# Designing a nanobody against IQGAP1

A methionine on one of the target's helices lies at the centre of this site, offering a long, flexible, nonpolar side chain for a binder to gather around. The target was a segment of the Ras GTPase-activating-like protein IQGAP1, and the binder was a nanobody (VHH). All structures and binding outcomes here were computed, and none was tested by experiment.

Target sequence: MCCLFELLGLAAVTRINAAIRMGNSEKTMAEMMNPEAQLPEVYAFAADLYQKELATLQQQSHDGNLTHLELSVAVEMFSSVALINRALDSGDVSTVWKQ

Starting nanobody: QVQLVESGGGLVQPGGSLRLSCAASGFTDSIKWMAWFRQAPGKEREGVSWLNIDDGFTTYVDSVKDRFTISRHNANNTVYLQMNMLKPEDTAIYYCAASTREAASVRASRYDYWGQGTQVTVSS

Backbone model:
């Protein structure tokens, strides 16, 4: 494993945690889009959902920081929830089955 | 299919301004993201700015933040890059790119449609 990759990933996770604490959904979204963060797919329409739910998880964490694994699992779950909720709102549940 | 054509490049003095245009045609209703990338001689292509078509979210690479503004003209499917306070290190070929993928990404590999590029040269 390349040490540079690990250091870049740790720095990206640190910036995401800082953005979540500040409560700025647009900044949190921008930091999660950084390829060095190596997160599952994120969606711009869900920026407020990510901020709200990640802030809750961060407050419940031991030291106020989410690990890369915790961020990855949470982002994938919240992305799936966001897509499902949008599909239910539009009445097109066929898209949900493909996820 | 989507076709992208850039314009507005040129030679400008340091501190000057340029506005790049990217006209999209074809199946433009499928576009979810538009972006500007640039490639300086001997360097890898790097992202500059990104715009979500549906909600207007924008972001920028740190080196151009507060100097460059990405914007969109809905009536003619054109995206712009206003470049102010230009520096010699901004010299590059600038590419417009589009993605039909709703998932957000700053990576060039997630963009399927590209323009031909327009040269921007910042030199005294």
């Amino acid at each position: 494993m390349c040490c540079l990759f690990e250091l870049l990933g740790l720095a990206a996770v640190t910036r995401i945690n800082a953005a979540i604490r500040m409560g700025n959904s647009e900044k949190t979204m921008a930091e999660m889009m950084n390829p060095e963060a190596q997160l599952p797919e994120v969606y711009a329409f869900a920026a407020d959902l990510y901020q709200k739910e990640l802030a809750t998880l961060q407050q419940q964490s031991h030291d106020g920081n989410l690990t890369h694994l915790e961020l990855s699992v949470a982002v994938e779950m919240f992305s799936s929830v966001a897509l499902i909720n949008r599909a239910l709102d539009s009445g097109d549940v066929s898209t949900v089955w493909k996820q | 299919q989507v076709q992208l054509v850039e314009s507005g490049g040129g030679l400008v003095q340091p501190g000057g301004s340029l506005r790049l245009s990217c006209a999209a045609s074809g199946f433009t209703d499928s576009i979810k993201w538009m972006a500007w990338f640039r490639q300086a001689p001997g360097k890898e292509r790097e992202g500059v700015s990104w715009l979500n078509i549906d909600d207007g979210f924008t972001t920028y690479v740190d080196s151009v933040k507060d100097r460059f503004t990405i914007s969109r003209h809905n009536a003619n499917n054109t995206v712009y890059l206003q470049m102010n306070m230009l520096k010699p290190e901004d010299t590059a070929i600038y590419y417009c790119a589009a993605s039909t993928r709703e998932a957000a990404s700053v990576r060039a590999s997630r963009y399927d449609y590209w323009g031909q590029g327009t040269q921007v040269t910042v030199s005294s």

Residues are numbered sequentially along each chain, with no antibody numbering scheme. In the starting model, that methionine, target M33, touched binder W33 in CDR1, F57 and T59 in CDR2, and A104 and V106 in CDR3. CDR2 also lay against target A44, while CDR3 followed the target loop from E41 to F45. Binder E102 and R110 formed salt bridges with target R86 and E41, respectively.

Each variant was built on, and compared with, the best design so far, called the baseline. All mutations were in the binder.

## CDR2 beside target A44 and F45

D55Y was predicted to bind more tightly. The aspartate had touched only target A44, whereas the tyrosine also reached F45, and an aromatic ring probably suited this nonpolar patch better than a carboxylate. The pose shifted too: binder W50 met target P35, T59 hydrogen-bonded to the backbone of target A30, and F57 traded target A30 and M33 for A47. Binder W33 lost target A44. This variant became the baseline.

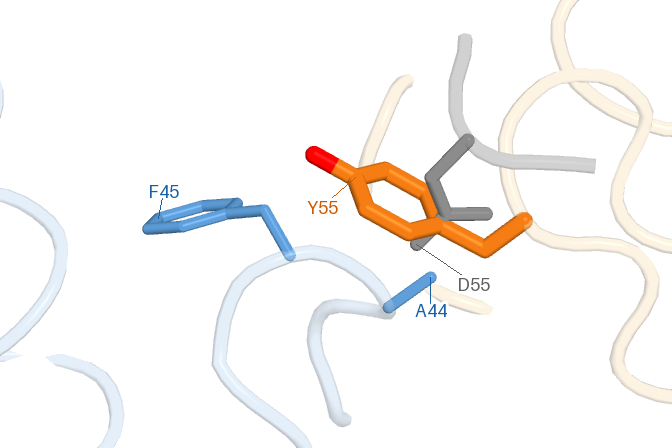
D55Y beside target A44 and F45, with the old side chain gray, the new one orange and target residues blue. Only one of the repeated predictions is pictured each time, with dashes for its possible hydrogen bonds; the text goes by what most predictions agree on, which may be fewer bonds.

## CDR3 along target P35 and the E41–Y43 loop

V106T left predicted binding essentially unchanged. Threonine has much the same shape as valine and kept the contact with target P35. A hydrogen bond from the backbone of binder Y60 to target N34 disappeared at no evident cost. The baseline kept its valine.

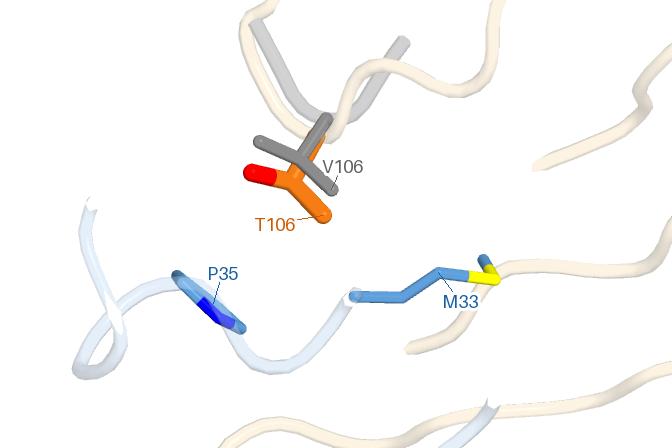
V106T with target M33 and P35.

With A104R, the modelled interaction got much weaker. Like alanine, arginine touched target M33 and V42 and made a backbone-to-backbone hydrogen bond with V42. It even added hydrogen bonds to the backbone of target M32 and L39, so the contacts alone did not explain the drop. One possibility is that these bonds could not repay the cost of confining a charge in nonpolar surroundings.

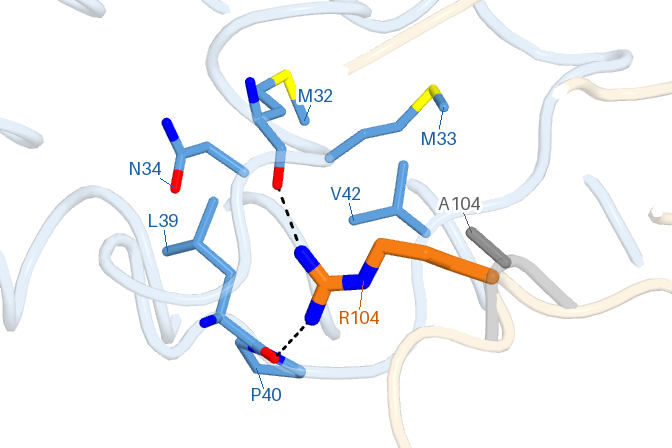
A104R among target M32, M33, N34, L39, P40 and V42.

A104L was expected to bind about as well as the baseline. Leucine preserved alanine's contacts with target M33 and V42, including the backbone hydrogen bond. There was apparently room for a larger uncharged group, but this one brought no advantage and was not kept.

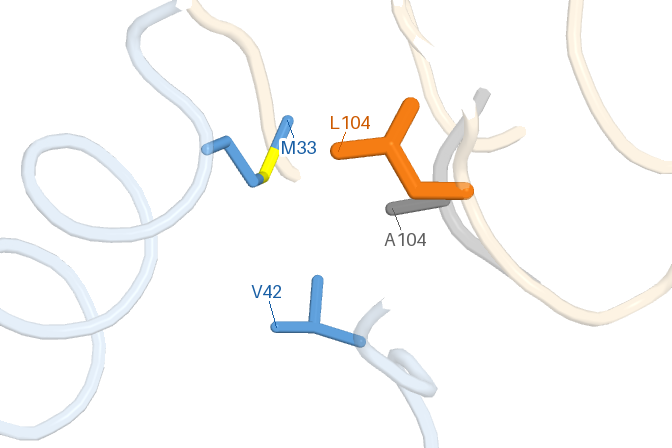
A104L next to target M33 and V42.

A103L was predicted to diminish binding. Alanine had rested against target E41 and Y43, and leucine added V42, while the bond from binder Y60 to target N34 was lost. Since V106T had shed that bond harmlessly, a likelier cause was awkward bulk against the target loop.

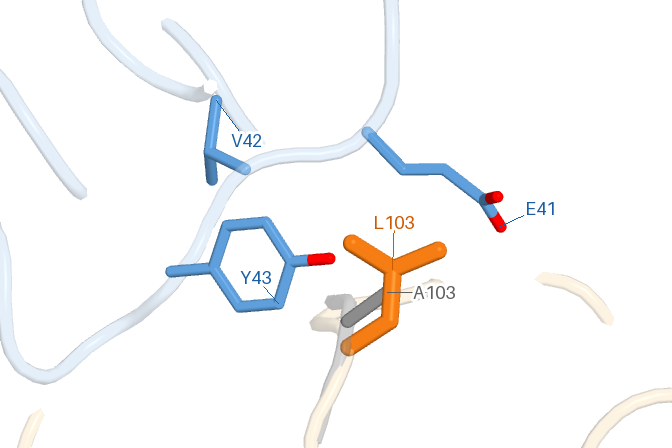
A103L alongside target E41, V42 and Y43.

## CDR2 across the target helix and A44

T59V was expected to be a weaker binder. Threonine had touched target A30 and M33 and hydrogen-bonded to the A30 backbone. Valine kept only M33, and binder Y60 again lost its bond to target N34. Because valine replaces threonine's hydroxyl with a methyl, the comparison suggested that the hydroxyl mattered.

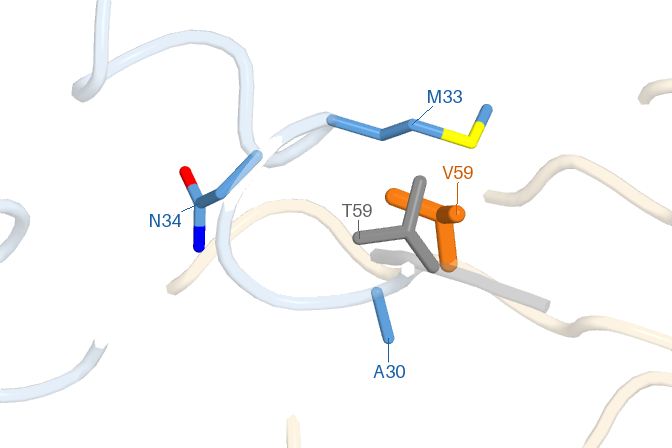
T59V near target A30, M33 and N34.

The modelled interaction also got weaker with F57L. Phenylalanine had spanned target E26 and M29 on one side and A44 and A47 on the other. The shorter leucine held only E26 and M29, implying that a ring was needed to bridge the two surfaces.

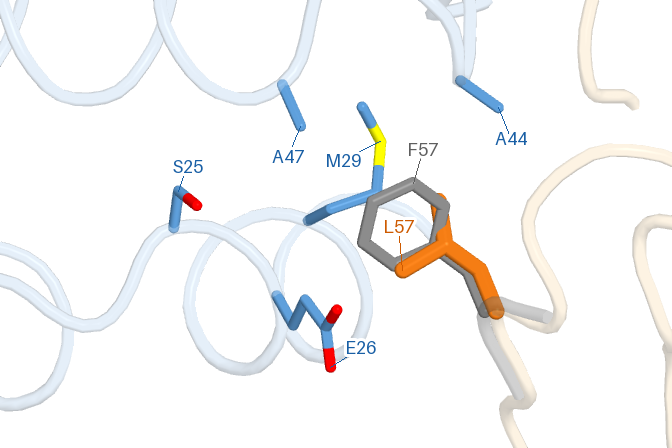
F57L with target S25, E26, M29, A44 and A47.

Y55D+R101S was predicted to bind far more weakly. The restored aspartate only grazed target A44 and F45, and the contacts that binder W50, F57 and T59 had gained with D55Y vanished, although some earlier ones returned. Position 101, in CDR3, had no lasting target contact as either arginine or serine. Losing the tyrosine was the more obvious cause, but an indirect effect of R101S could not be excluded.

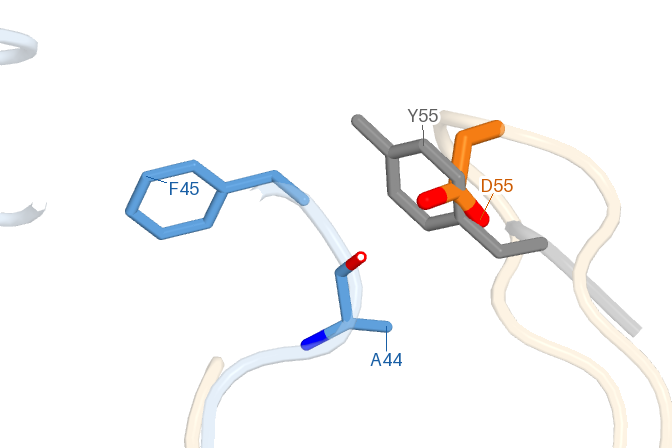
Y55D beside target A44 and F45.

Y55L was predicted to diminish binding sharply. Leucine still touched target A44 and F45, so the partners were the same. Taken with the aspartate results, this suggested that nonpolar character was not enough, and that tyrosine's broad, flat side chain fitted the patch better.

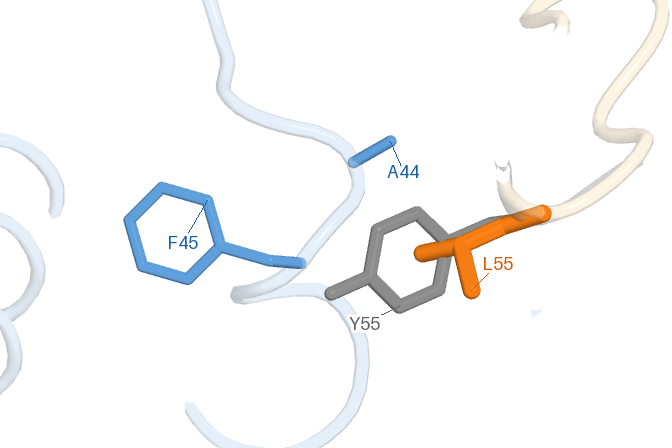
Y55L against target A44 and F45.

N52R was expected to be a much weaker binder. Asparagine had sat against target A44, but with arginine the complex could not be modelled reliably, leaving no new contacts to interpret. A long, charged side chain may simply not have fitted there.

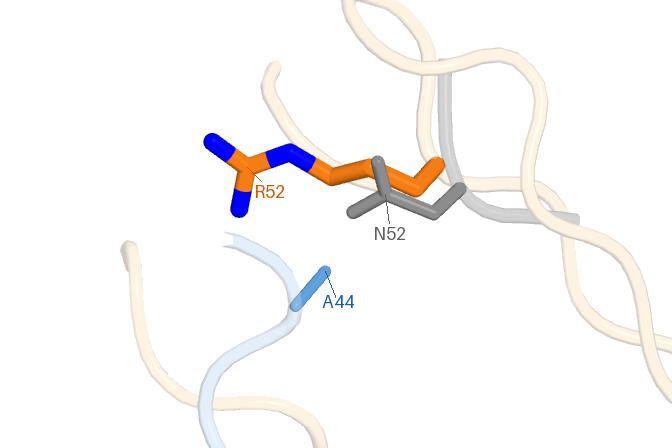
N52R near target A44.

## The E41 edge, the CDR2 strand and CDR1

A103H was predicted to bind more weakly. Histidine retained alanine's contacts with target E41 and Y43 and added a hydrogen bond to E41, which also gained a salt bridge with binder R107. These additions did not account for the result. As both leucine and histidine fell short of alanine, small size seemed to matter more here than extra contacts.

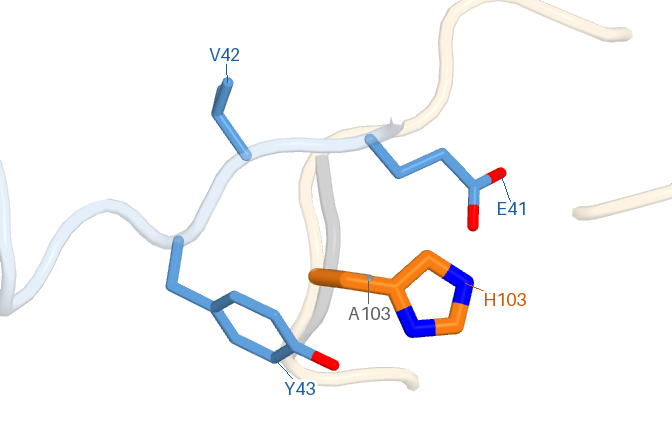
A103H alongside target E41, V42 and Y43.

F57Y+T58F was predicted to boost binding. Tyrosine preserved the aromatic bridge across target E26, M29, A44 and A47. At position 58, threonine had only brushed target A30, and phenylalanine brushed A30 and M33. Meanwhile, binder A104 lost its contact with target M33. These modest changes offered no clear explanation, and neither mutation was tested alone, so the credit belonged to the pair. Both entered the baseline.

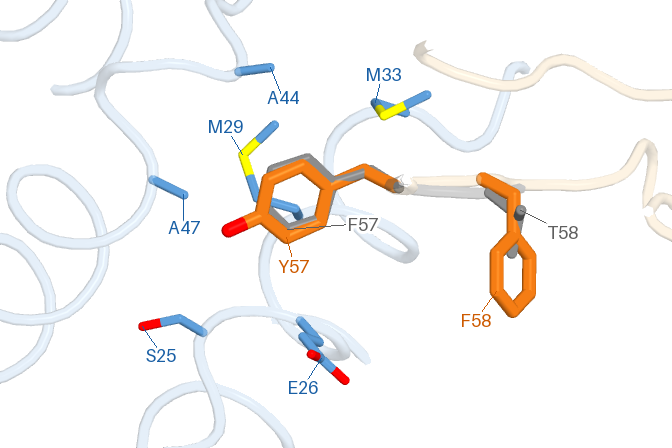
F57Y+T58F with target S25, E26, M29, M33, A44 and A47.

D29S made no appreciable difference to the modelled interaction. Neither aspartate nor serine at this CDR1 position had a persistent contact with the target, which probably explained why removing the charge mattered so little. The mutation was not carried forward.

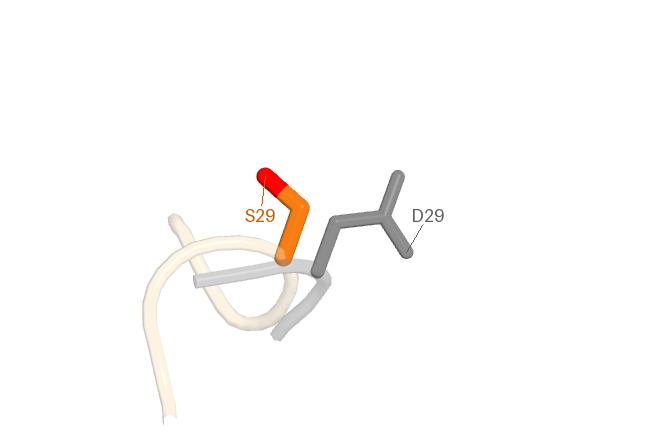
D29S, with no target residue close enough to be drawn.

## Around target M33, V42 and R86

With A104Y, the modelled interaction got stronger. In this baseline, alanine touched only target V42. Tyrosine kept that contact and its backbone hydrogen bond, reached target M33, and hydrogen-bonded to the M33 backbone. Binder W33 regained target A44, although T59 no longer nestled against target A30 and binder S105 lost a hydrogen bond to target E41. The ring plausibly filled the space between M33 and V42 better than alanine or leucine had, without arginine's charge. This variant became the baseline.

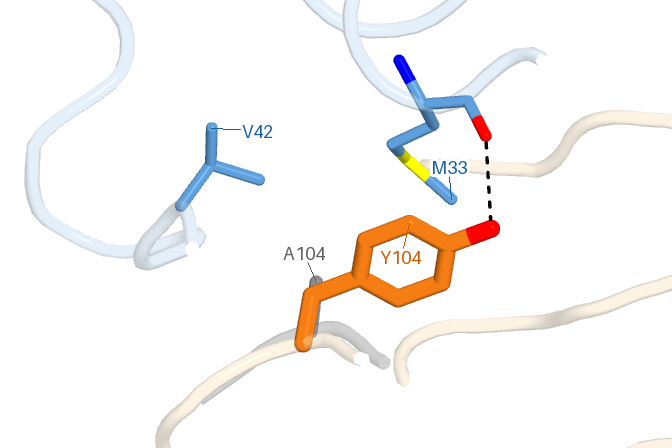
A104Y next to target M33 and V42.

E102W was predicted to bind far more weakly. Glutamate had lain against target Y43 and formed a salt bridge with target R86. The tryptophan variant gave no trustworthy binding geometry. It removed the charge partner of R86 and added considerable bulk, and either could have been responsible.

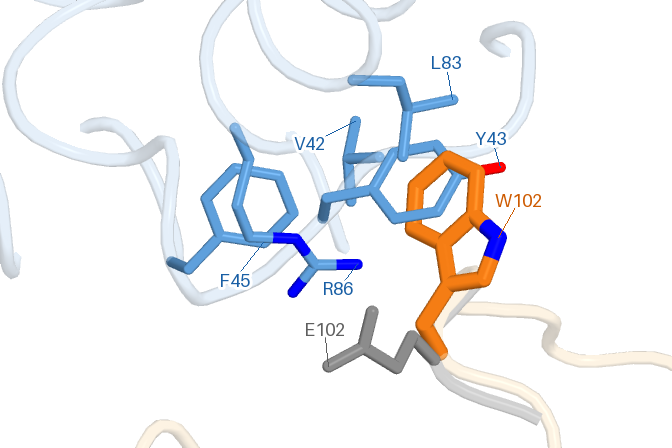
E102W laid onto the earlier design's pose, with target V42, Y43, F45, L83 and R86.

N52D+Y104N was expected to be a much weaker binder. Aspartate 52 still touched target A44, as asparagine had. Asparagine 104 kept V42 and made a further hydrogen bond to its backbone, but lost all contact with target M33. Binder W33 also lost target A44. Removing the ring probably hurt, and a new charge beside nonpolar A44 may have too, but the two effects could not be separated.

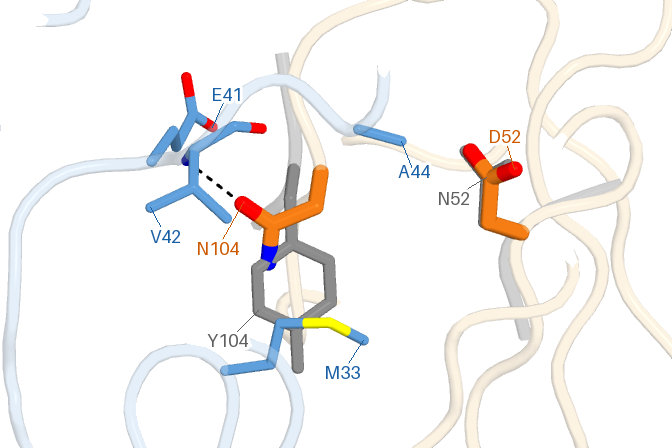
N52D+Y104N with target M33, E41, V42 and A44.

T59L made the modelled interaction much weaker. Leucine still touched target M33 but, like valine, could not make threonine's hydrogen bond to the target A30 backbone. Its extra bulk seemed to disturb the neighbours as well: binder W33 and N52 lost target A44, and Y57 traded target A47 for M33. A new contact between binder D62 and target E36 did not compensate.

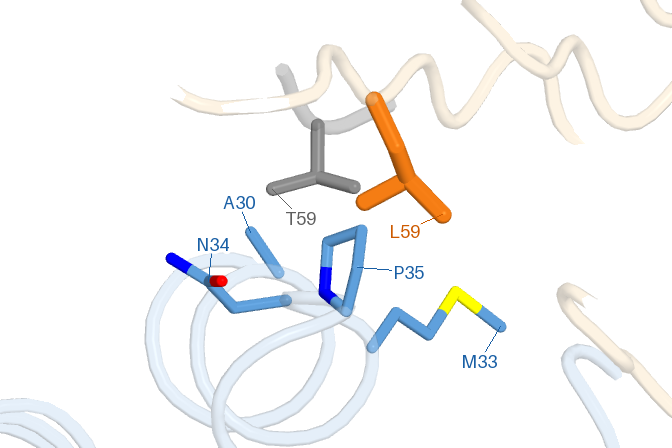
T59L near target A30, M33, N34 and P35.

Y104F was predicted to bind about as tightly as the baseline. Phenylalanine lost the hydrogen bond to the target M33 backbone but kept the contacts with M33 and V42 and the backbone bond to V42. This suggested that the ring supplied most of tyrosine's benefit and the hydroxyl little. The baseline retained tyrosine.

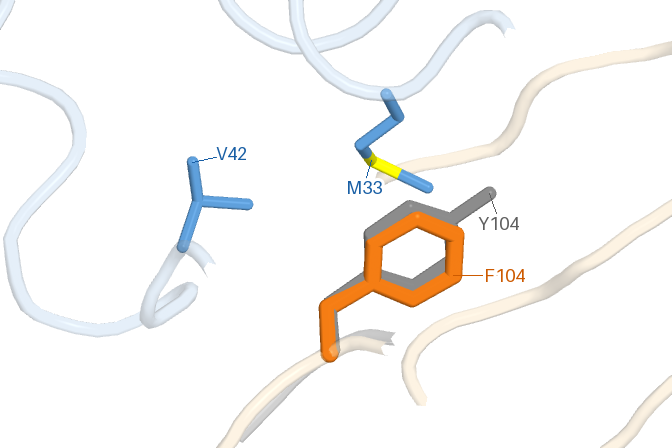
Y104F next to target M33 and V42.

## The whole interface

The best design carried D55Y+F57Y+T58F+A104Y. It was predicted to bind far more tightly than the starting nanobody, and its interface was modelled with confidence.

Final nanobody: QVQLVESGGGLVQPGGSLRLSCAASGFTDSIKWMAWFRQAPGKEREGVSWLNIDYGYFTYVDSVKDRFTISRHNANNTVYLQMNMLKPEDTAIYYCAASTREAYSVRASRYDYWGQGTQVTVSS

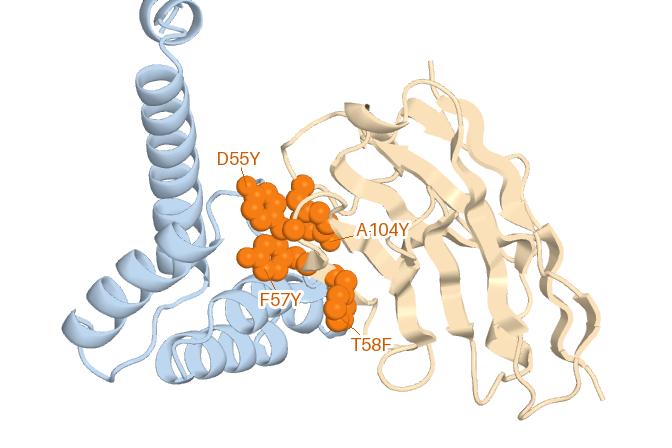
The whole final complex, with the target pale blue, the binder pale orange and side chains that differ from the start as orange spheres.

The predictions favored aromatic side chains at three binder positions: tyrosine at 55 against target A44 and F45, a ring at 57 spanning target E26, M29, A44 and A47, and tyrosine or phenylalanine at 104 against target M33 and V42. Leucine matched the benefit of a ring at none of them. F58 was supported only in combination with Y57.

Around these rings, the models preferred compact or specifically paired binder residues: N52 beside target A44, T59 with its hydroxyl bonded to the target A30 backbone, A103 against the target loop, and E102 opposite target R86. Binder positions 29 and 106 tolerated the substitutions tried. Salt bridges from binder R110 to target E41 and from framework D62 to target R15 were present but untested, as was the possibly unfavorable closeness of binder K65 to R15.

The predictions argued against arginine at 52 or 104, aspartate at 55, nonpolar replacements for T59, added bulk at 103 and tryptophan at 102. Overall, they favored rings on this target's nonpolar patches, with the polar pairings at 59 and 102 left intact.